The target is bacterial ribonuclease H: MQTLYTDGSCLGNPGAGGWAVVAQFSDGTTAHWHGGAAHSTNNRMELMGAIRALELVQDISTPVTLFTDSRYVLDGINRWIKNWKQNQWRTASKQPVKNHDLWVRLDELNHSLVHWQWVRGHAGNAGNEACDAIAQAAAREYLQ

The starting minibinder is: MRKKRLSKSQKKEAERFLEIAIKKLKESDEEKATVILDLGDVVFVYKFRKDKKVGEWVVRRKQ

Modelled complex:
């Protein structure tokens, strides 16, 4: 079983943002993938991290565990998306769902072999803390 | 298993990670991104820049 961690960070709201994915392979080797944007939000960067992680595992045949410290991402993928799709991606007040473009992409990539797990941020989980540090460093690359 | 033959599973996972990440970056609107694969005895670094050509490789082999 592979383990993935995702995180996003933003140095302003809006501001310079970074996302990161940390992958742990079955033999204990690791990889990471990071990027960012000059003008974004924390929620968009957390969604981007999740999207990039799912892109790595589209064709898996065995379960993968995907950790995030984002209640926004988890509540969306596990709870809100069902209602949003029934309501043509509009809120109860008839406004378009915020970050609709990223939510549609995340929903398209999600599948049953991905086991989403919450992890408390900044609480000593080594994989989450590495991912957070990478996302913050990536965001700083967009400061100028 | 015999000897120094590279594990097909380990090599496949590493190559697949890089292949997927690079393909998605080329299809994306990302201005830049970095993919790093640490295999212990070798580290692969791919630095992507959209405003140039494809990315640039930095590969370090073990001694």
């Amino acid at each position: 079983m592979q383990t993935l961690y995702t995180d996003g960070s933003c140095l302003g709201n809006p501001g310079a943002g970074g996302w990161a994915v940390v992958a742990q392979f079955s033999d204990g080797t690791t990889a990471h993938w990071h990027g960012g944007a000059a003008h974004s939000t924390n929620n968009r960067m957390e969604l981007m991290g999740a999207i990039r992680a799912l892109e790595l595992v589209q064709d898996i045949s065995t379960p993968v565990t995907l950790f995030t410290d984002s209640r926004y991402v988890l509540d969306g993928i596990n709870r809100w998306i069902k209602n949003w799709k029934q309501n043509q991606w509009r809120t109860a007040s008839k406004q378009p769902v915020k970050n609709h473009d990223l939510w549609v992409r995340l929903d398209e990539l999600n599948h049953s072999l991905v086991h989403w797990q919450w992890v408390r941020g900044h609480a000593g989980n080594a994989g989450n803390e590495a991912c957070d540090a990478i996302a913050q460093a990536a965001a700083r690359e967009y400061l100028q | 298993m015999r000897k120094k033959r590279l594990s097909k599973s380990q090599k496949k996972e590493a190559e697949r990670f890089l292949e997927i990440a690079i393909k998605k970056l080329k299809e994306s609107d990302e201005e830049k991104a970095t993919v790093i694969l640490d295999l212990g005895d070798v580290v692969f670094v791919y630095k992507f820049r959209k405003d140039k050509k494809v990315g640039e490789w930095v590969v370090r082999r073990k001694q």

Every structure and binding outcome here is a computed prediction, untested by experiment.

The first mutant, Q10→P, F17→A, A21→G and L37→P, is probably far looser than the starting design. No reliable pose emerges. The binder's F17 had filled a patch formed by target A23, F25, A31, H32 and L56, which alanine can hardly cover. Proline and glycine may also unsettle the binder's helix and strand.

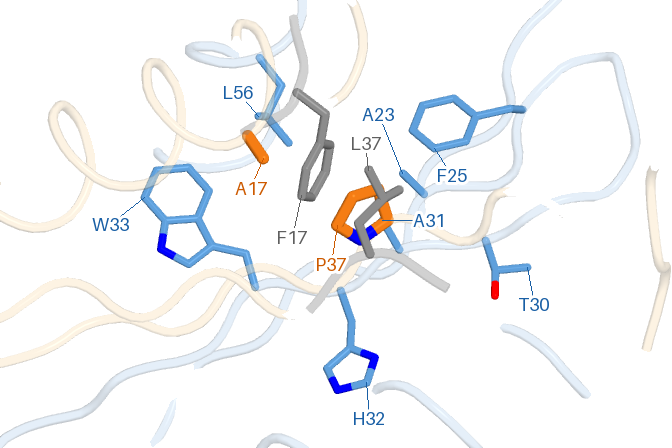
F17→A and L37→P laid onto the earlier pose near target F25, A31 and L56, with old side chains gray, new ones orange and target residues blue. Throughout, dashed lines are the polar contacts of just the one model drawn; the description keeps to bonds found in a majority of the models.

With A21→V, K32→N, T34→Q and V35→K, the binder is expected to bind far less tightly. The complex is too uncertain to read, but the binder's A21 and V35 both rested on target W33, and a charged lysine seems a poor substitute in that greasy spot.

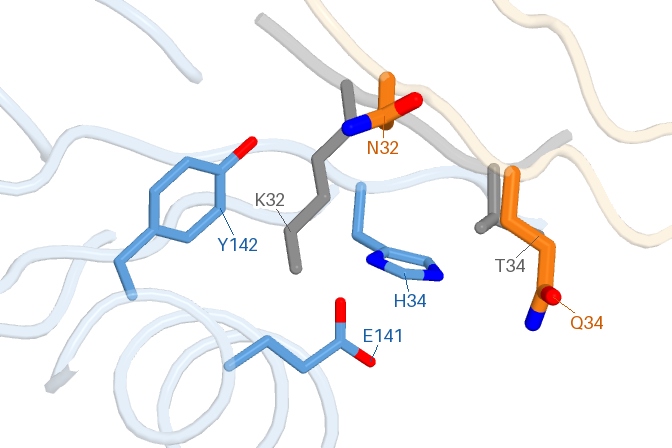
T34→Q and K32→N beside target H34, E141 and Y142.

Grafting R16→S, E30→M, A33→Y and T34→I onto the working design, still the original, greatly loosens its predicted grip. No dependable pose remains. The swaps remove the charges behind two salt bridges, binder R16 to target D59 and binder E30 to target R52.

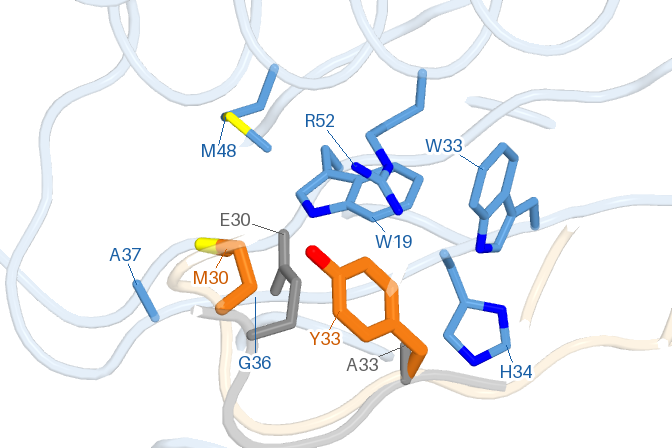
E30→M and A33→Y near target W19, W33 and R52.

The mutant with F17→L, A21→E, E30→L and T34→A is probably much looser, and its placement is unclear. Leucine cannot replace the binder's salt bridge to target R52, and glutamate puts a charge where a methyl group met target W33. Either could be costly.

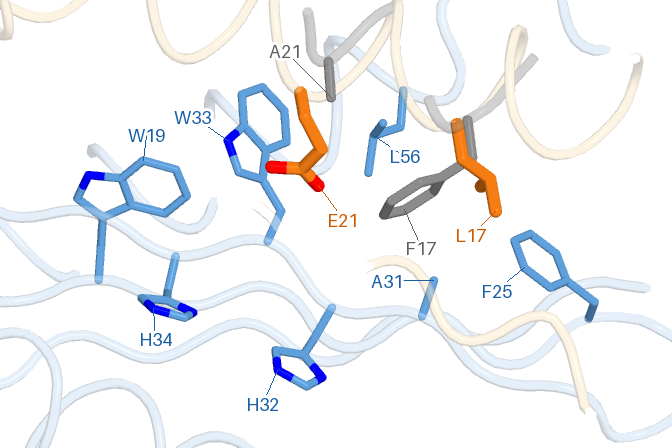
F17→L and A21→E laid onto the earlier pose near target F25, W33 and L56.

With E13→I, F17→V, A33→Q and I36→S, the binder is expected to bind less tightly. Its V17 reaches only target L56, leaving the rest of the phenylalanine's patch. Its I13 still touches target F25 but cannot hydrogen-bond to Q2 and S26, and its S36 only grazes target H32, losing a backbone pairing.

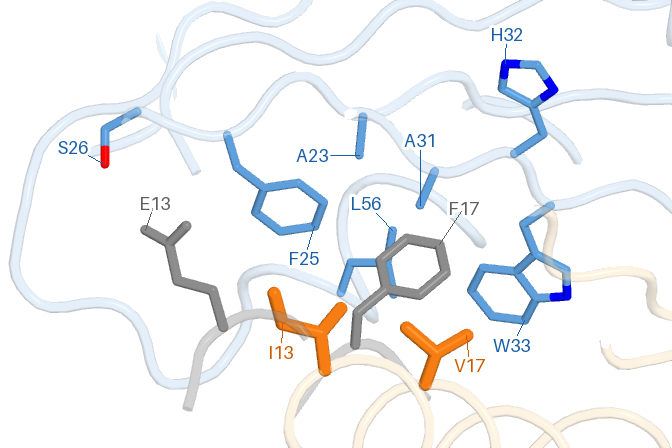
F17→V and E13→I near target F25, S26 and L56.

Adding E13→H, I20→N, E30→Q and K32→M loosens the predicted grip. The binder's Q30 keeps the hydrogen bond to target W19 but, being neutral, loses the salt bridge to R52. Its N20 trades packing on target L56 for a hydrogen bond to E55's backbone. New polar contacts, including binder H13's to target D27 and T29, apparently do not compensate.

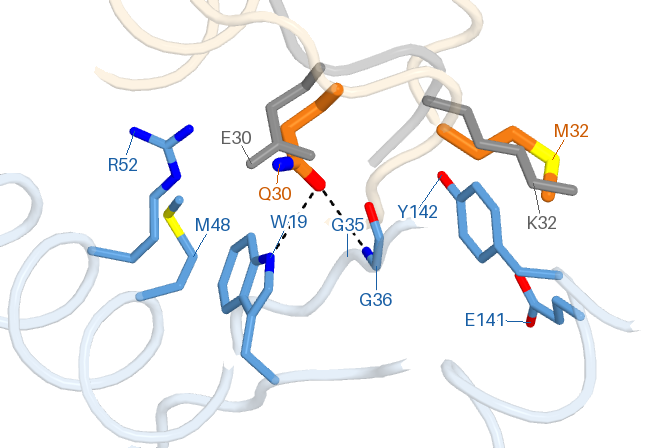
E30→Q and K32→M near target W19, R52 and Y142.

The combination L25→I, I36→F and L37→N is probably far looser, with no trustworthy pose. These binder positions lay against target W33, H32 and F25, respectively. Polar asparagine seems ill suited to the last of those rings.

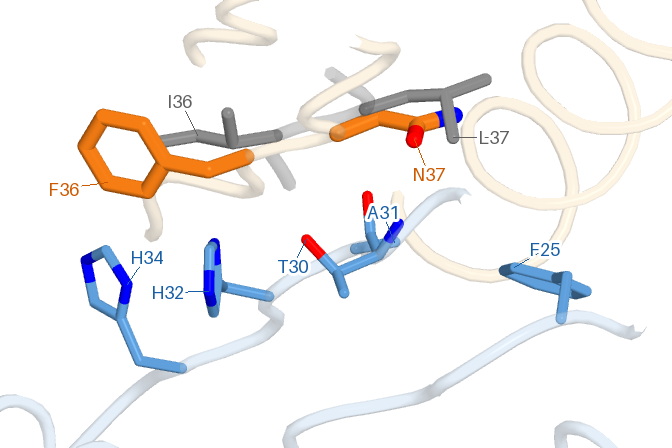
I36→F and L37→N near target F25 and H32.

With I20→K, A21→W and K24→F, binding is expected to be much weaker. The binder finds no clear position. Tryptophan may be too bulky where its A21 met target W33, while lysine brings a charge to the hydrophobic contact with target L56.

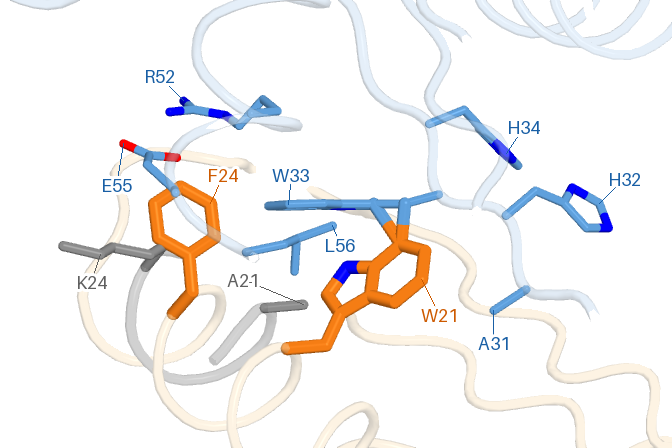
K24→F and A21→W near target W33, E55 and L56.

Grafting on K24→Q, A33→P and T34→V sharply loosens the modelled grip and leaves the pose unresolved. The binder's T34 paired backbone to backbone with target H34, extending the target's sheet. A proline next door, lacking a backbone NH, could distort that strand.

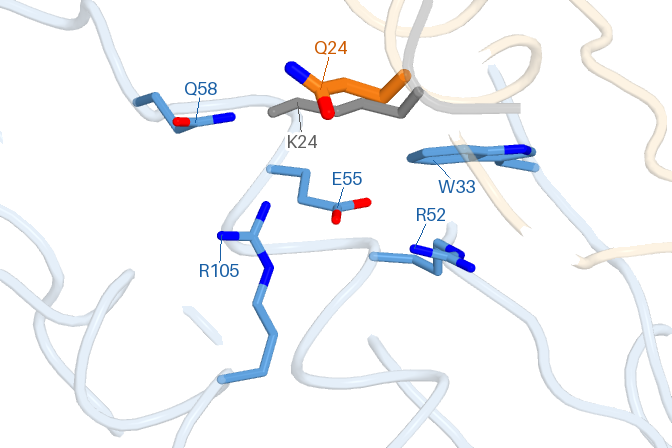
K24→Q near target W33, E55 and Q58.

The mutant L37→Q, D38→Q and L39→F is probably looser. The binder's Q38 keeps its backbone pairing with target T30, and its F39 settles on target T29. But binder positions 37 and 17 both lose touch with target F25, suggesting that this ring prefers hydrophobic company.

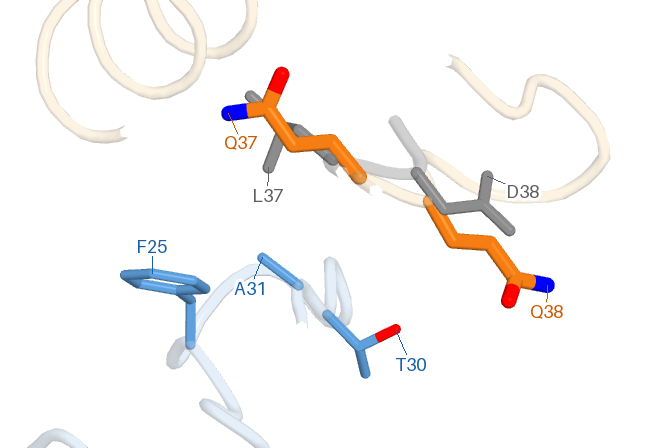
D38→Q and L37→Q near target F25, T30 and A31.

With S28→D, K32→H, L37→V and D38→H, the binder is expected to bind less tightly. Its D28 gains salt bridges to target R52 and R105, though close to the like-charged E55. Meanwhile its shorter V37 meets target A31 instead of F25, and its H38 loses the backbone pairing with target T30. Those losses may outweigh the bridges.

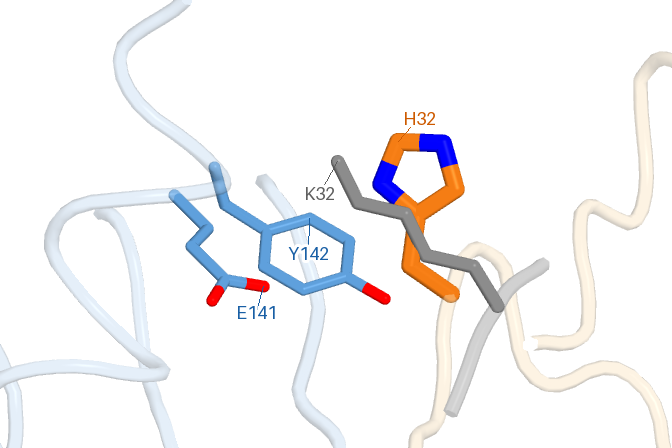
K32→H beside target E141 and Y142.

Introducing E13→I, F17→I, I36→T and D38→N greatly weakens the predicted grip. There is no credible pose to inspect, but once again a smaller side chain replaces the binder's F17, whose broad ring may be hard to do without.

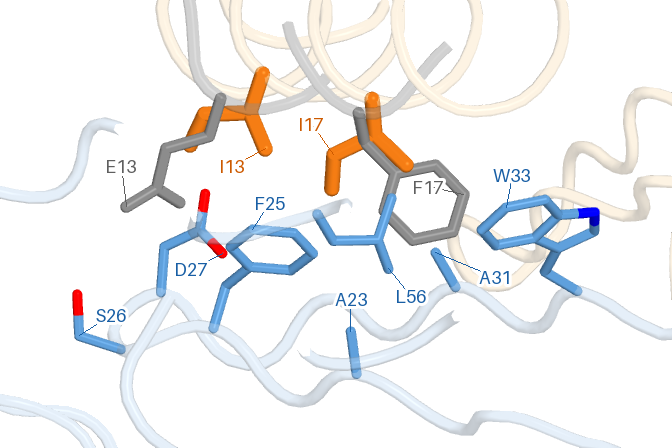
F17→I and E13→I near target A23, F25 and L56.

The set I20→V, K32→W and L37→M is probably looser. The binder's W32 spreads across target H34, G35, G36, A138, E141 and Y142, while its V20 and M37 keep their old partners. Its F17 gives up target H32 and reaches M1. The contacts do not readily explain the decline.

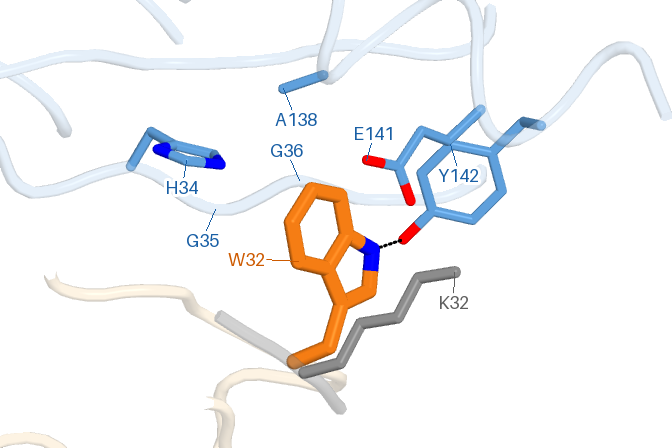
K32→W against target H34, A138, E141 and Y142.

With L25→F, S28→G and V35→L, the binder is expected to bind far more tightly, and this becomes the working design. Its L35 rests on target W33, as valine did, and its K32 gains contact with target E141. Yet neither binder F25 nor G28 steadily touches the target, and other contacts disappear, including binder K24's with target W33 and Q58. The gain might come from better internal packing or an easier loop turn, but no swap can be credited alone.

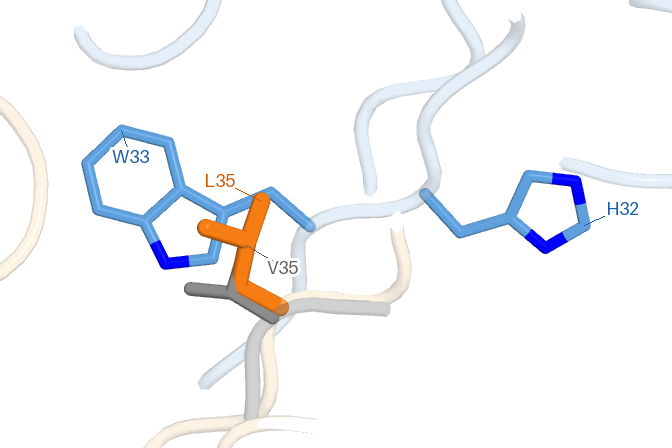
V35→L beside target H32 and W33.

Grafting E13→D, A21→S, I36→M and L39→M onto this working design greatly loosens its predicted grip, and no reliable pose forms. The binder's E13 had no steady partner to lose. Its A21 sat on target W33, where even serine's small hydroxyl may be unwelcome.

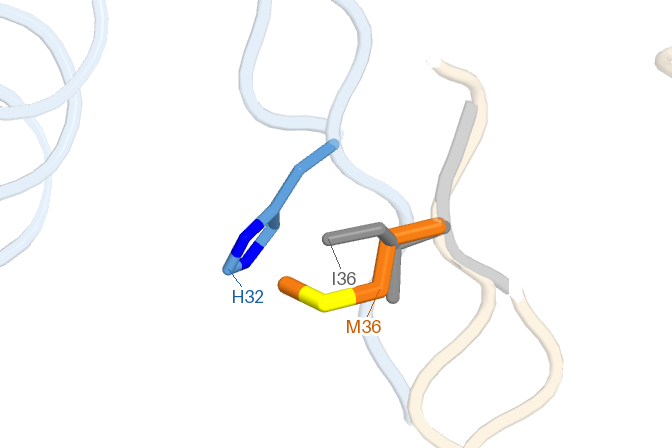
I36→M beside target H32.

The mutant S9→R, E13→I, K24→A and I36→S is probably tighter, and all four swaps carry forward. The binder's K24 had touched target E55 but sat near the like-charged R105. Alanine plausibly relieves that repulsion, and it packs on target R52 while hydrogen-bonding to it through the backbone. Binder I13 and F17 gain target T29, R9 only brushes target D27, and K32 loses its packing on target E141 and Y142. Binder S36 keeps the backbone pairing with target H32. E13→I and I36→S appeared together in a weaker mutant earlier, so context seems to matter.

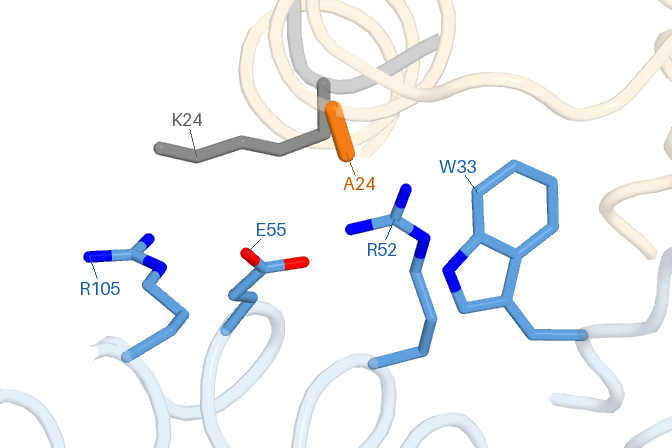
K24→A near target R52, E55 and R105.

With R16→Y, E30→I, A33→P and L35→F, binding is expected to be far weaker, and the pose becomes uncertain. The swaps remove the binder's salt bridges from R16 to target D27 and from E30 to target R52. They also alter two strand residues resting on target W33, one to proline.

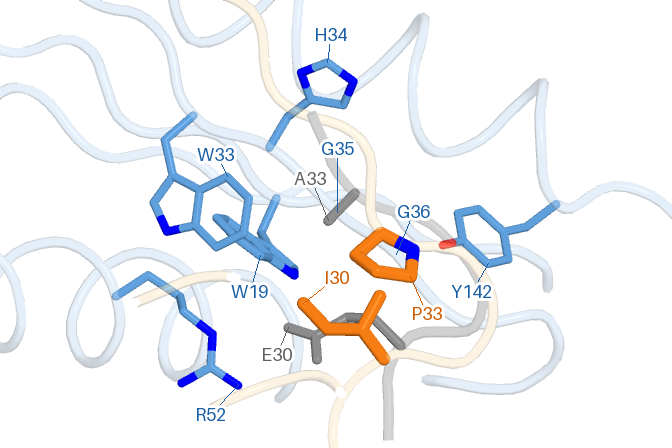
E30→I and A33→P near target W19, W33 and R52.

The best design carries L25→F, S28→G and V35→L, plus S9→R, E13→I, K24→A and I36→S. It has a confidently modelled interface and is predicted to bind far better than the start.

Its sequence is: MRKKRLSKRQKKIAERFLEIAIKAFKEGDEEKATLSLDLGDVVFVYKFRKDKKVGEWVVRRKQ

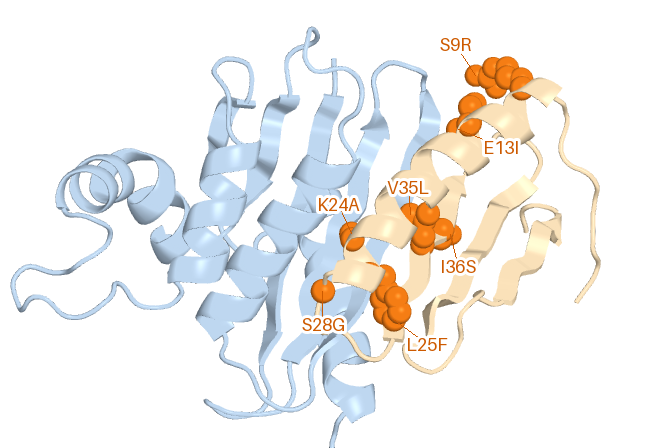
The final complex, with the target pale blue, the binder pale orange and side chains changed from the start as orange spheres.

Because swaps always came in groups, the lessons for single positions are inferences. The predictions favor a binder strand whose positions 34, 36 and 38 pair backbone to backbone with target H34, H32 and T30. Beside it, they favor hydrophobic cover: phenylalanine at binder 17 for target F25 and L56, isoleucine at 20 for target L56, and leucine at 37 near target A31. Target W33 is best served by alanines at binder 21 and 33 and leucine at 35, with binder F48 alongside.

Around the rim, the predictions favor glutamate at binder 30 for target W19 and R52, arginine at 16 for a nearby target aspartate, and a small, neutral residue at 24. They discourage prolines in the binding strand, shrinking binder F17, replacing its A21, neutralizing its E30 and putting polar side chains at its position 37. Extra contacts alone do not ensure a better predicted grip.